Biochemist: A phenylalanine stands out on one strand of this site in RcsB, a response regulator from Enterobacteriaceae, and a nanobody is modelled against it.

The target sequence is: MNNMNVIIADDHPIVLFGIRKSLEQIEWVNVVGEFEDSTALINNLPKLDAHVLITDLSMPGDKYGDS

The starting nanobody is: QVQLVESGGGLVQAGGSLRLSCAASGRNSYFVRMGWFRQAPGKERESVAAIYSGSGRTHYADSVKGRFTISRDNSKNTVYLQMNSLKPEDTAVYYCAAIRRITSSGLETYDYWGQGTQVTVSS

Modelled complex:
Amino acid sequence: MNNMNVIIADDHPIVLFGIRKSLEQIEWVNVVGEFEDSTALINNLPKLDAHVLITDLSMPGDKYGDS
Amino acid sequence: QVQLVESGGGLVQAGGSLRLSCAASGRNSYFVRMGWFRQAPGKERESVAAIYSGSGRTHYADSVKGRFTISRDNSKNTVYLQMNSLKPEDTAVYYCAAIRRITSSGLETYDYWGQGTQVTVSS
Repeated sequence: MNNMNVIIADDHPIVLFGIRKSLEQIEWVNVVGEFEDSTALINNLPKLDAHVLITDLSMPGDKYGDS
Repeated sequence: QVQLVESGGGLVQAGGSLRLSCAASGRNSYFVRMGWFRQAPGKERESVAAIYSGSGRTHYADSVKGRFTISRDNSKNTVYLQMNSLKPEDTAVYYCAAIRRITSSGLETYDYWGQGTQVTVSS
């Protein structure tokens, strides 16, 4: 069973906390990044092997995950 | 439930070489970054080398550049530290450490640590 590496991004920390806690219930999902702003996301994206991006549509420049 | 176990430490003469291994075991043992730290008696723990799992990018402390090489075996949850041209000042307990995720703070907080393996370099 292959694990799925997920990045989550939202400019509201309590939303990020909720999303991360929900994803942590899924054994085959790894939350590899958790970002509150698009600058931090973009700067760290090259360091990560991510399959899916879950992001808030209100963040500048971000629209959808890459899978 | 994840454990990091170091091995390969020992006593070696100055100029010699050692290879440390760190095996990650347990469920959900994917880490975005793994690294090596060391702590000599009476000194604070310091970063030695690190590797990112996604990019393979490495980083080294200035004091070990050109002498130490960190690597990862893609078929195993194992990282290695090849230590060449060892000096007495490299004497320390070496710890494997890992980060499960990167966050907006930018602080690399290592949440997972091994028990350490002793490296002693005699002159």

Structural biologist: That is target F35, numbering sequentially along each chain, the nanobody included. Binder I102, in CDR3, lies against it, while I102 and S104 hydrogen-bond to the strand's backbone. All structures and binding changes here come from computer predictions, not measurements.

Biochemist: What does I102T/T103Y do to the starting design?

Structural biologist: Computed binding goes down sharply. Binder I102 originally nestles among target F35, N44, K47 and L48, while T103 only grazes E34 and F35. The mutant cannot be placed reliably. Threonine offers less nonpolar surface and tyrosine adds bulk, but either could be responsible.

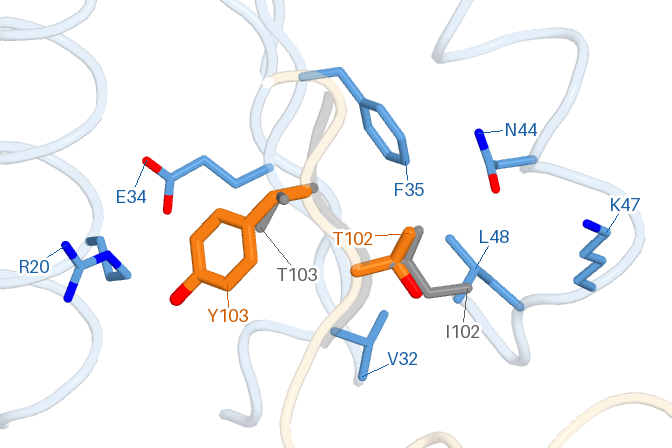
I102T/T103Y near target E34, F35 and L48, with old side chains gray, new ones orange and target residues blue. Only one of the repeated predictions is pictured each time, with dashes for its possible hydrogen bonds; the discussion ignores those that don't recur across predictions.

Biochemist: And Y30M, in CDR1?

Structural biologist: Predicted affinity decreases. The binder's tyrosine rests against target N5, N30 and V32, and with methionine the pose becomes uncertain. A flexible chain may substitute poorly for a flat ring.

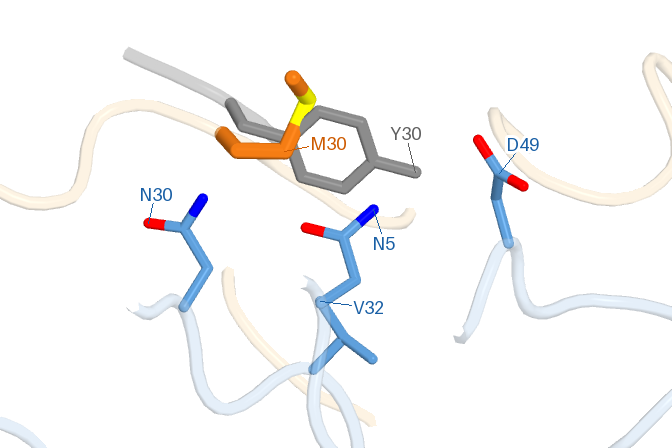
Y30M beside target N5, N30 and V32.

Biochemist: What about Y30Q/V32Q?

Structural biologist: It is predicted to be strongly deleterious, with no dependable pose. Besides the ring, it removes the binder valine touching target V32 and L48. Polar amides probably suit that greasy patch badly, though their effects cannot be separated.

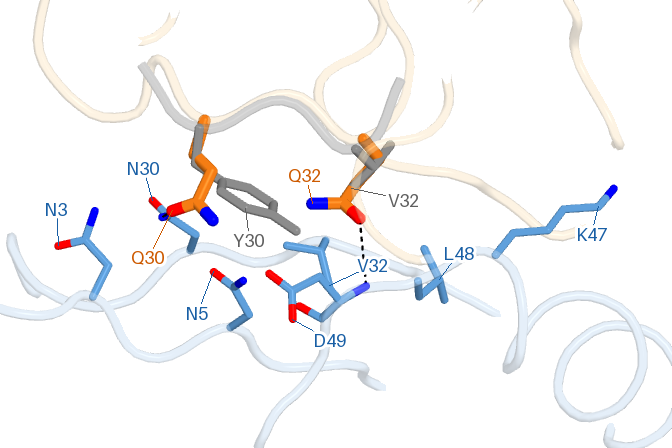
Y30Q/V32Q near target N30, V32 and L48.

Biochemist: How does V32I/S104R fare?

Structural biologist: Computed binding goes down, and the placement is again doubtful. Binder V32 meets target V32 and L48, while S104 hydrogen-bonds to the backbone of E34 and E36. Both replacements add bulk, so either might crowd the interface.

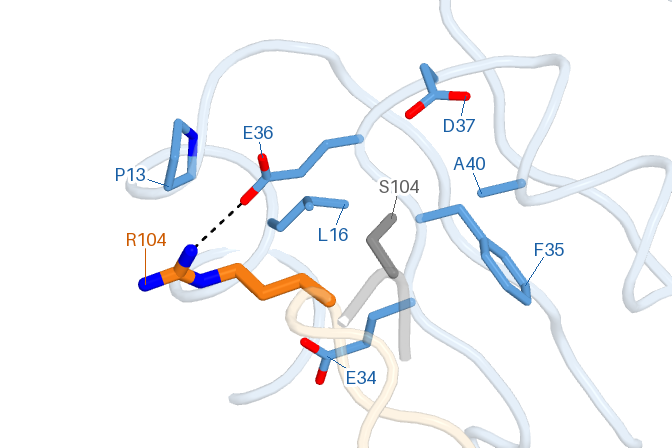
S104R near target E34, F35, E36 and D37.

Biochemist: Suppose I102Y is the only change?

Structural biologist: That is computed to be unfavorable. No trustworthy pose shows where the ring goes, but the space among target F35, N44, K47 and L48 may fit branched isoleucine better.

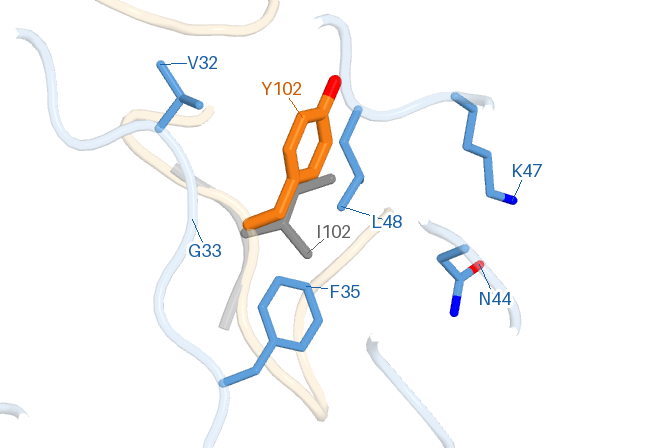
I102Y among target F35, N44, K47 and L48.

Biochemist: And L107G, further along CDR3?

Structural biologist: Predicted affinity increases, making this the running best. Neither leucine nor glycine keeps in contact with the target. Glycine might let the loop bend more comfortably, but that is conjecture.

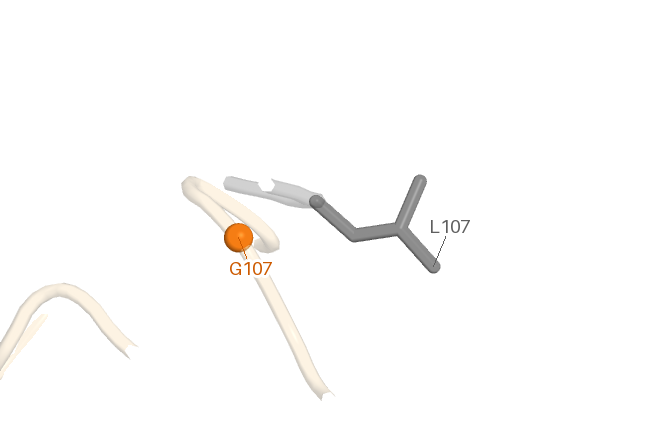
L107G, with no target residue near enough to draw.

Biochemist: With that glycine kept, what does Y30T do?

Structural biologist: Computed binding goes down. In the running best, the binder's tyrosine covers target N30 and V32. Threonine touches N30 and hydrogen-bonds to it but loses V32, so the new bond apparently cannot make up for the ring's reach.

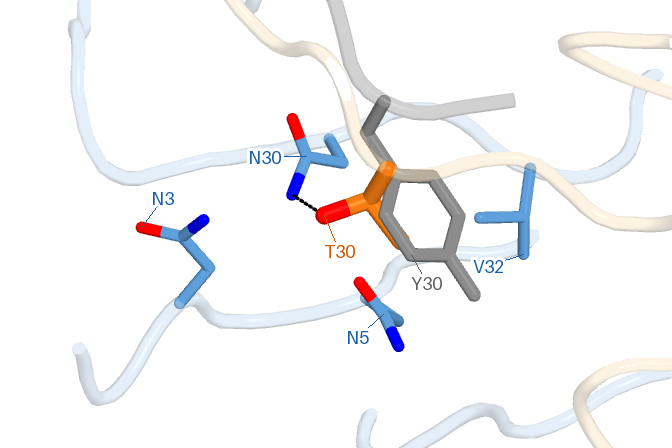
Y30T beside target N5, N30 and V32.

Biochemist: What happens with V32A/R33K?

Structural biologist: It is predicted to be neutral, so the running best stays. Alanine only brushes target V32 and L48, binder position 33 has no lasting contact either way, and binder I102 loses touch with N44 and K47. The contacts do not explain why this thinner packing is tolerated.

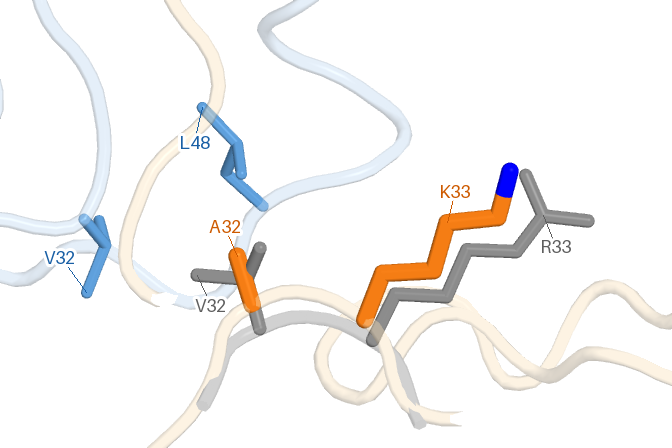
V32A/R33K with target V32 and L48.

Biochemist: And M34R/G106S?

Structural biologist: This pair is computed to be favorable and joins L107G in the running best. Neither binder position, in CDR1 and CDR3 respectively, engages the target steadily before or after. The gain may be indirect, and neither replacement can be credited alone.

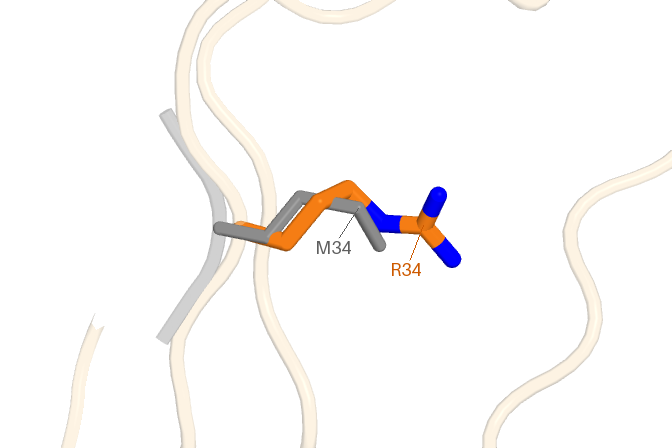
M34R, with no target residue close enough to show.

Biochemist: What does T103F do on that background?

Structural biologist: Predicted affinity decreases steeply. Binder threonine and phenylalanine both lie against target E34, so the contacts offer little explanation. A large nonpolar ring may be a poor neighbor for that carboxylate, or may disturb the loop.

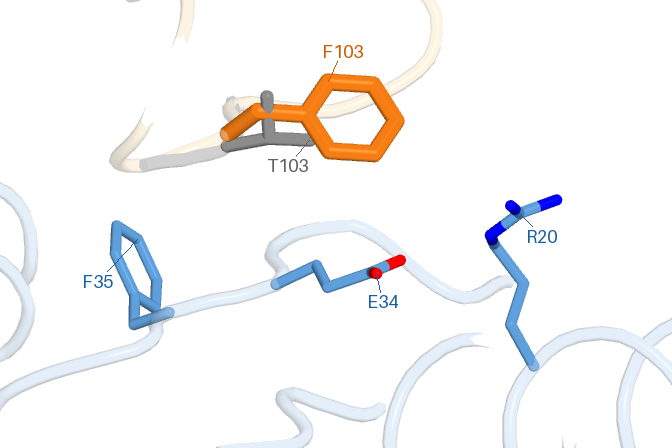
T103F near target R20, E34 and F35.

Biochemist: How about R101K, also in CDR3?

Structural biologist: Computed binding goes down a long way. Despite the like charge of nearby target R20, the binder's arginine lies against R20, V31 and V32, forms a salt bridge with E24 and hydrogen-bonds to the V31 backbone. Lysine still touches the valines and stays near R20, but pairs with E34 instead and loses the hydrogen bond. Arginine's longer reach and forked tip seem to matter beyond its charge.

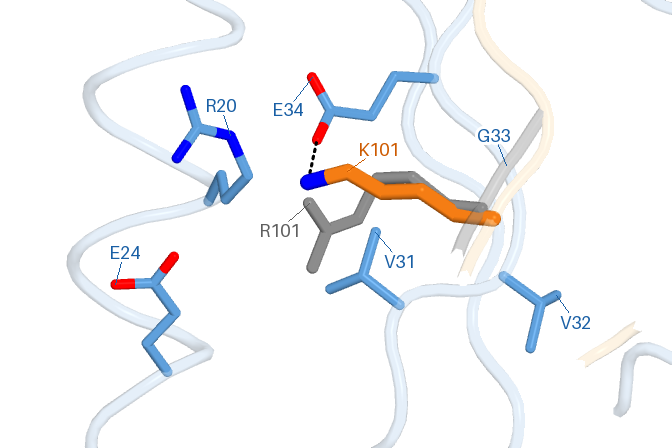
R101K among target R20, E24, V31 and E34.

Biochemist: And R57I, in CDR2?

Structural biologist: It is predicted to be beneficial and is carried into the running best. Neither side chain holds a contact with the target, so the interface leaves the gain unexplained.

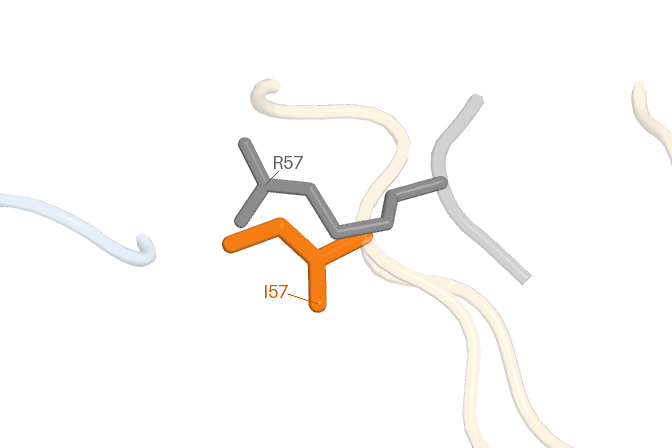
R57I, with no target residue within drawing range.

Biochemist: What comes of Y110F?

Structural biologist: Computed binding goes up, and the running best takes this replacement too. It removes a hydroxyl from CDR3, where neither ring steadily meets the target. Any effect may act through the nanobody's own shape.

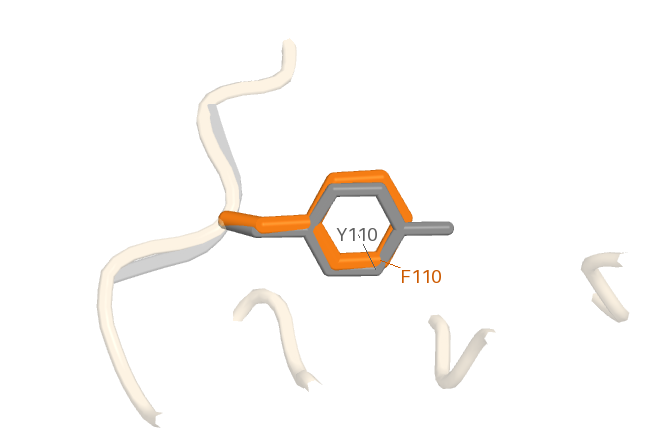
Y110F, with no target residue nearby to display.

Biochemist: What if the replacement is R101H?

Structural biologist: Predicted affinity decreases greatly. Histidine merely skims target V31, V32 and G33. The E24 salt bridge and V31 hydrogen bond disappear, and binder I102 loses K47. Shorter and mostly uncharged, histidine seems unable to span the same partners.

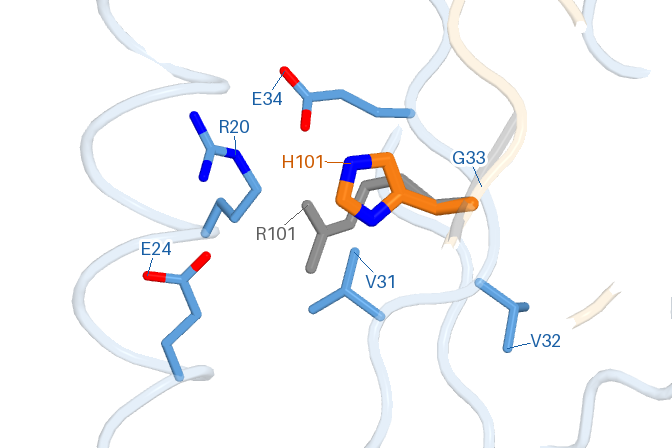
R101H near target E24, V31, V32 and G33.

Biochemist: How does I102Y behave in the current running best?

Structural biologist: It is computed to be highly unfavorable. Tyrosine keeps the backbone hydrogen bonds to target V32 and E34 and still touches F35 and L48, but loses K47. Binder R101 gains contact with E34, while Y30 loses N5 and S104 loses its side contact with F35. The ring appears to fit only by unsettling its neighbors.

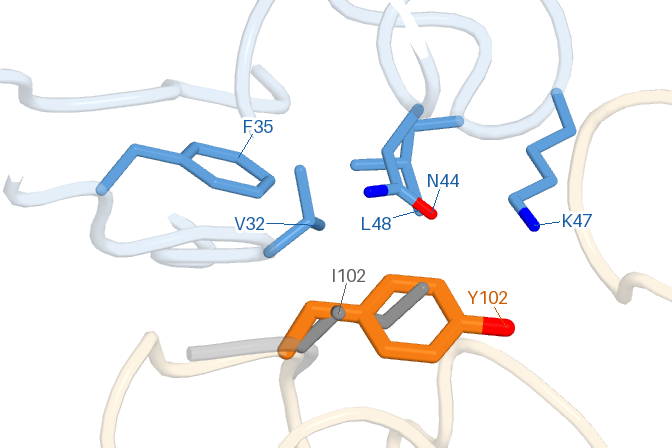
I102Y beside target F35, K47 and L48.

Biochemist: And R27H/V32M, both in CDR1?

Structural biologist: Computed binding goes down markedly. Binder R27 forms a salt bridge with target E27 in the running best, whereas histidine just grazes E24. Methionine keeps the valine's contacts with target V32 and L48. The lost bridge is a plausible cause, but methionine's extra length could also contribute.

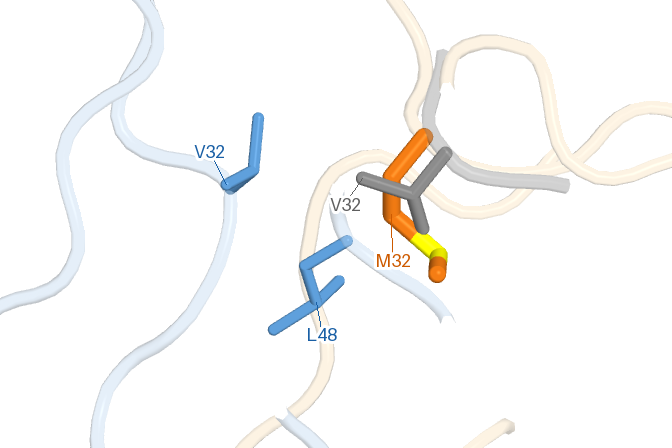
V32M against target V32 and L48.

Biochemist: What about Y52S, in CDR2?

Structural biologist: That is predicted to be deleterious. The binder's tyrosine leans on target K47, and serine has no stable contact. A ring can lie along lysine's hydrocarbon stem, which serine is probably too short to reach.

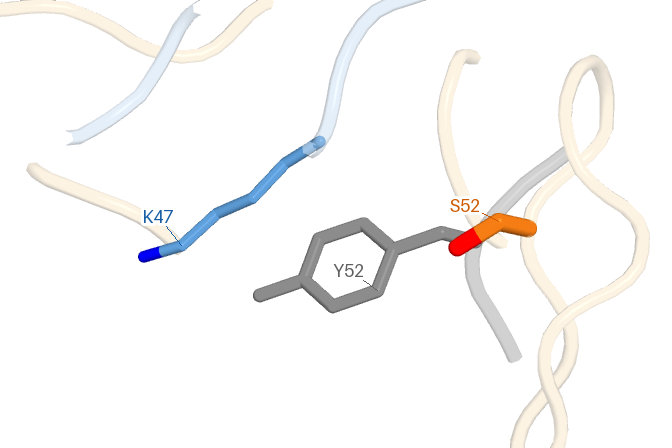
Y52S near target K47.

Biochemist: And R101K, now with R57I and Y110F present?

Structural biologist: Predicted affinity decreases here too, though less steeply. Lysine again trades target E24 for E34 and gives up the V31 hydrogen bond, while binder I102 loses K47. The substitute salt bridge does not seem to compensate.

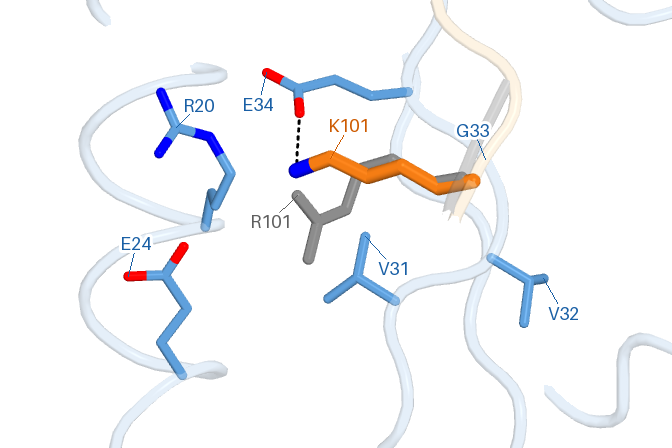
R101K with target R20, E24, V31 and E34.

Biochemist: Which design comes out best overall?

Structural biologist: The one carrying M34R/R57I/G106S/L107G/Y110F. Its computed binding is far above the starting design's, and its interface is modelled with confidence, although none of those replacements steadily touches the target.

Its sequence is: QVQLVESGGGLVQAGGSLRLSCAASGRNSYFVRRGWFRQAPGKERESVAAIYSGSGITHYADSVKGRFTISRDNSKNTVYLQMNSLKPEDTAVYYCAAIRRITSSSGETFDYWGQGTQVTVSS

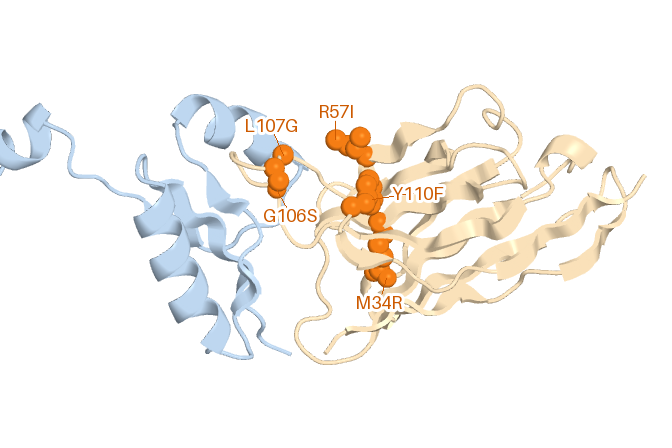
The whole final complex, with the target pale blue, the binder pale orange and the side chains that differ from the start as orange spheres.

Biochemist: So what does this target want from a binder?

Structural biologist: The predictions favor a CDR3 that runs along the target strand, with binder I102 and S104 hydrogen-bonding to the backbone at V32, E34 and E36. They prefer arginine at binder 101, reaching target E24 and the V31 backbone, and isoleucine at 102, fitting against F35, K47 and L48.

Around that core they favor binder tyrosines at 30, over target N5, N30 and V32, and at 52, against K47. A small nonpolar side chain seems to suit binder 32, although it changes only in paired replacements. Salt bridges from binder R27 to target E27 and binder E108 to target K47 complete the modelled interface, but neither is tested alone.

The predictions argue against lysine or histidine at binder 101, tyrosine at 102, phenylalanine at 103 and giving up the rings at 30 or 52. They favor preserving those contacts and seeking gains in loop positions that do not directly grip the target.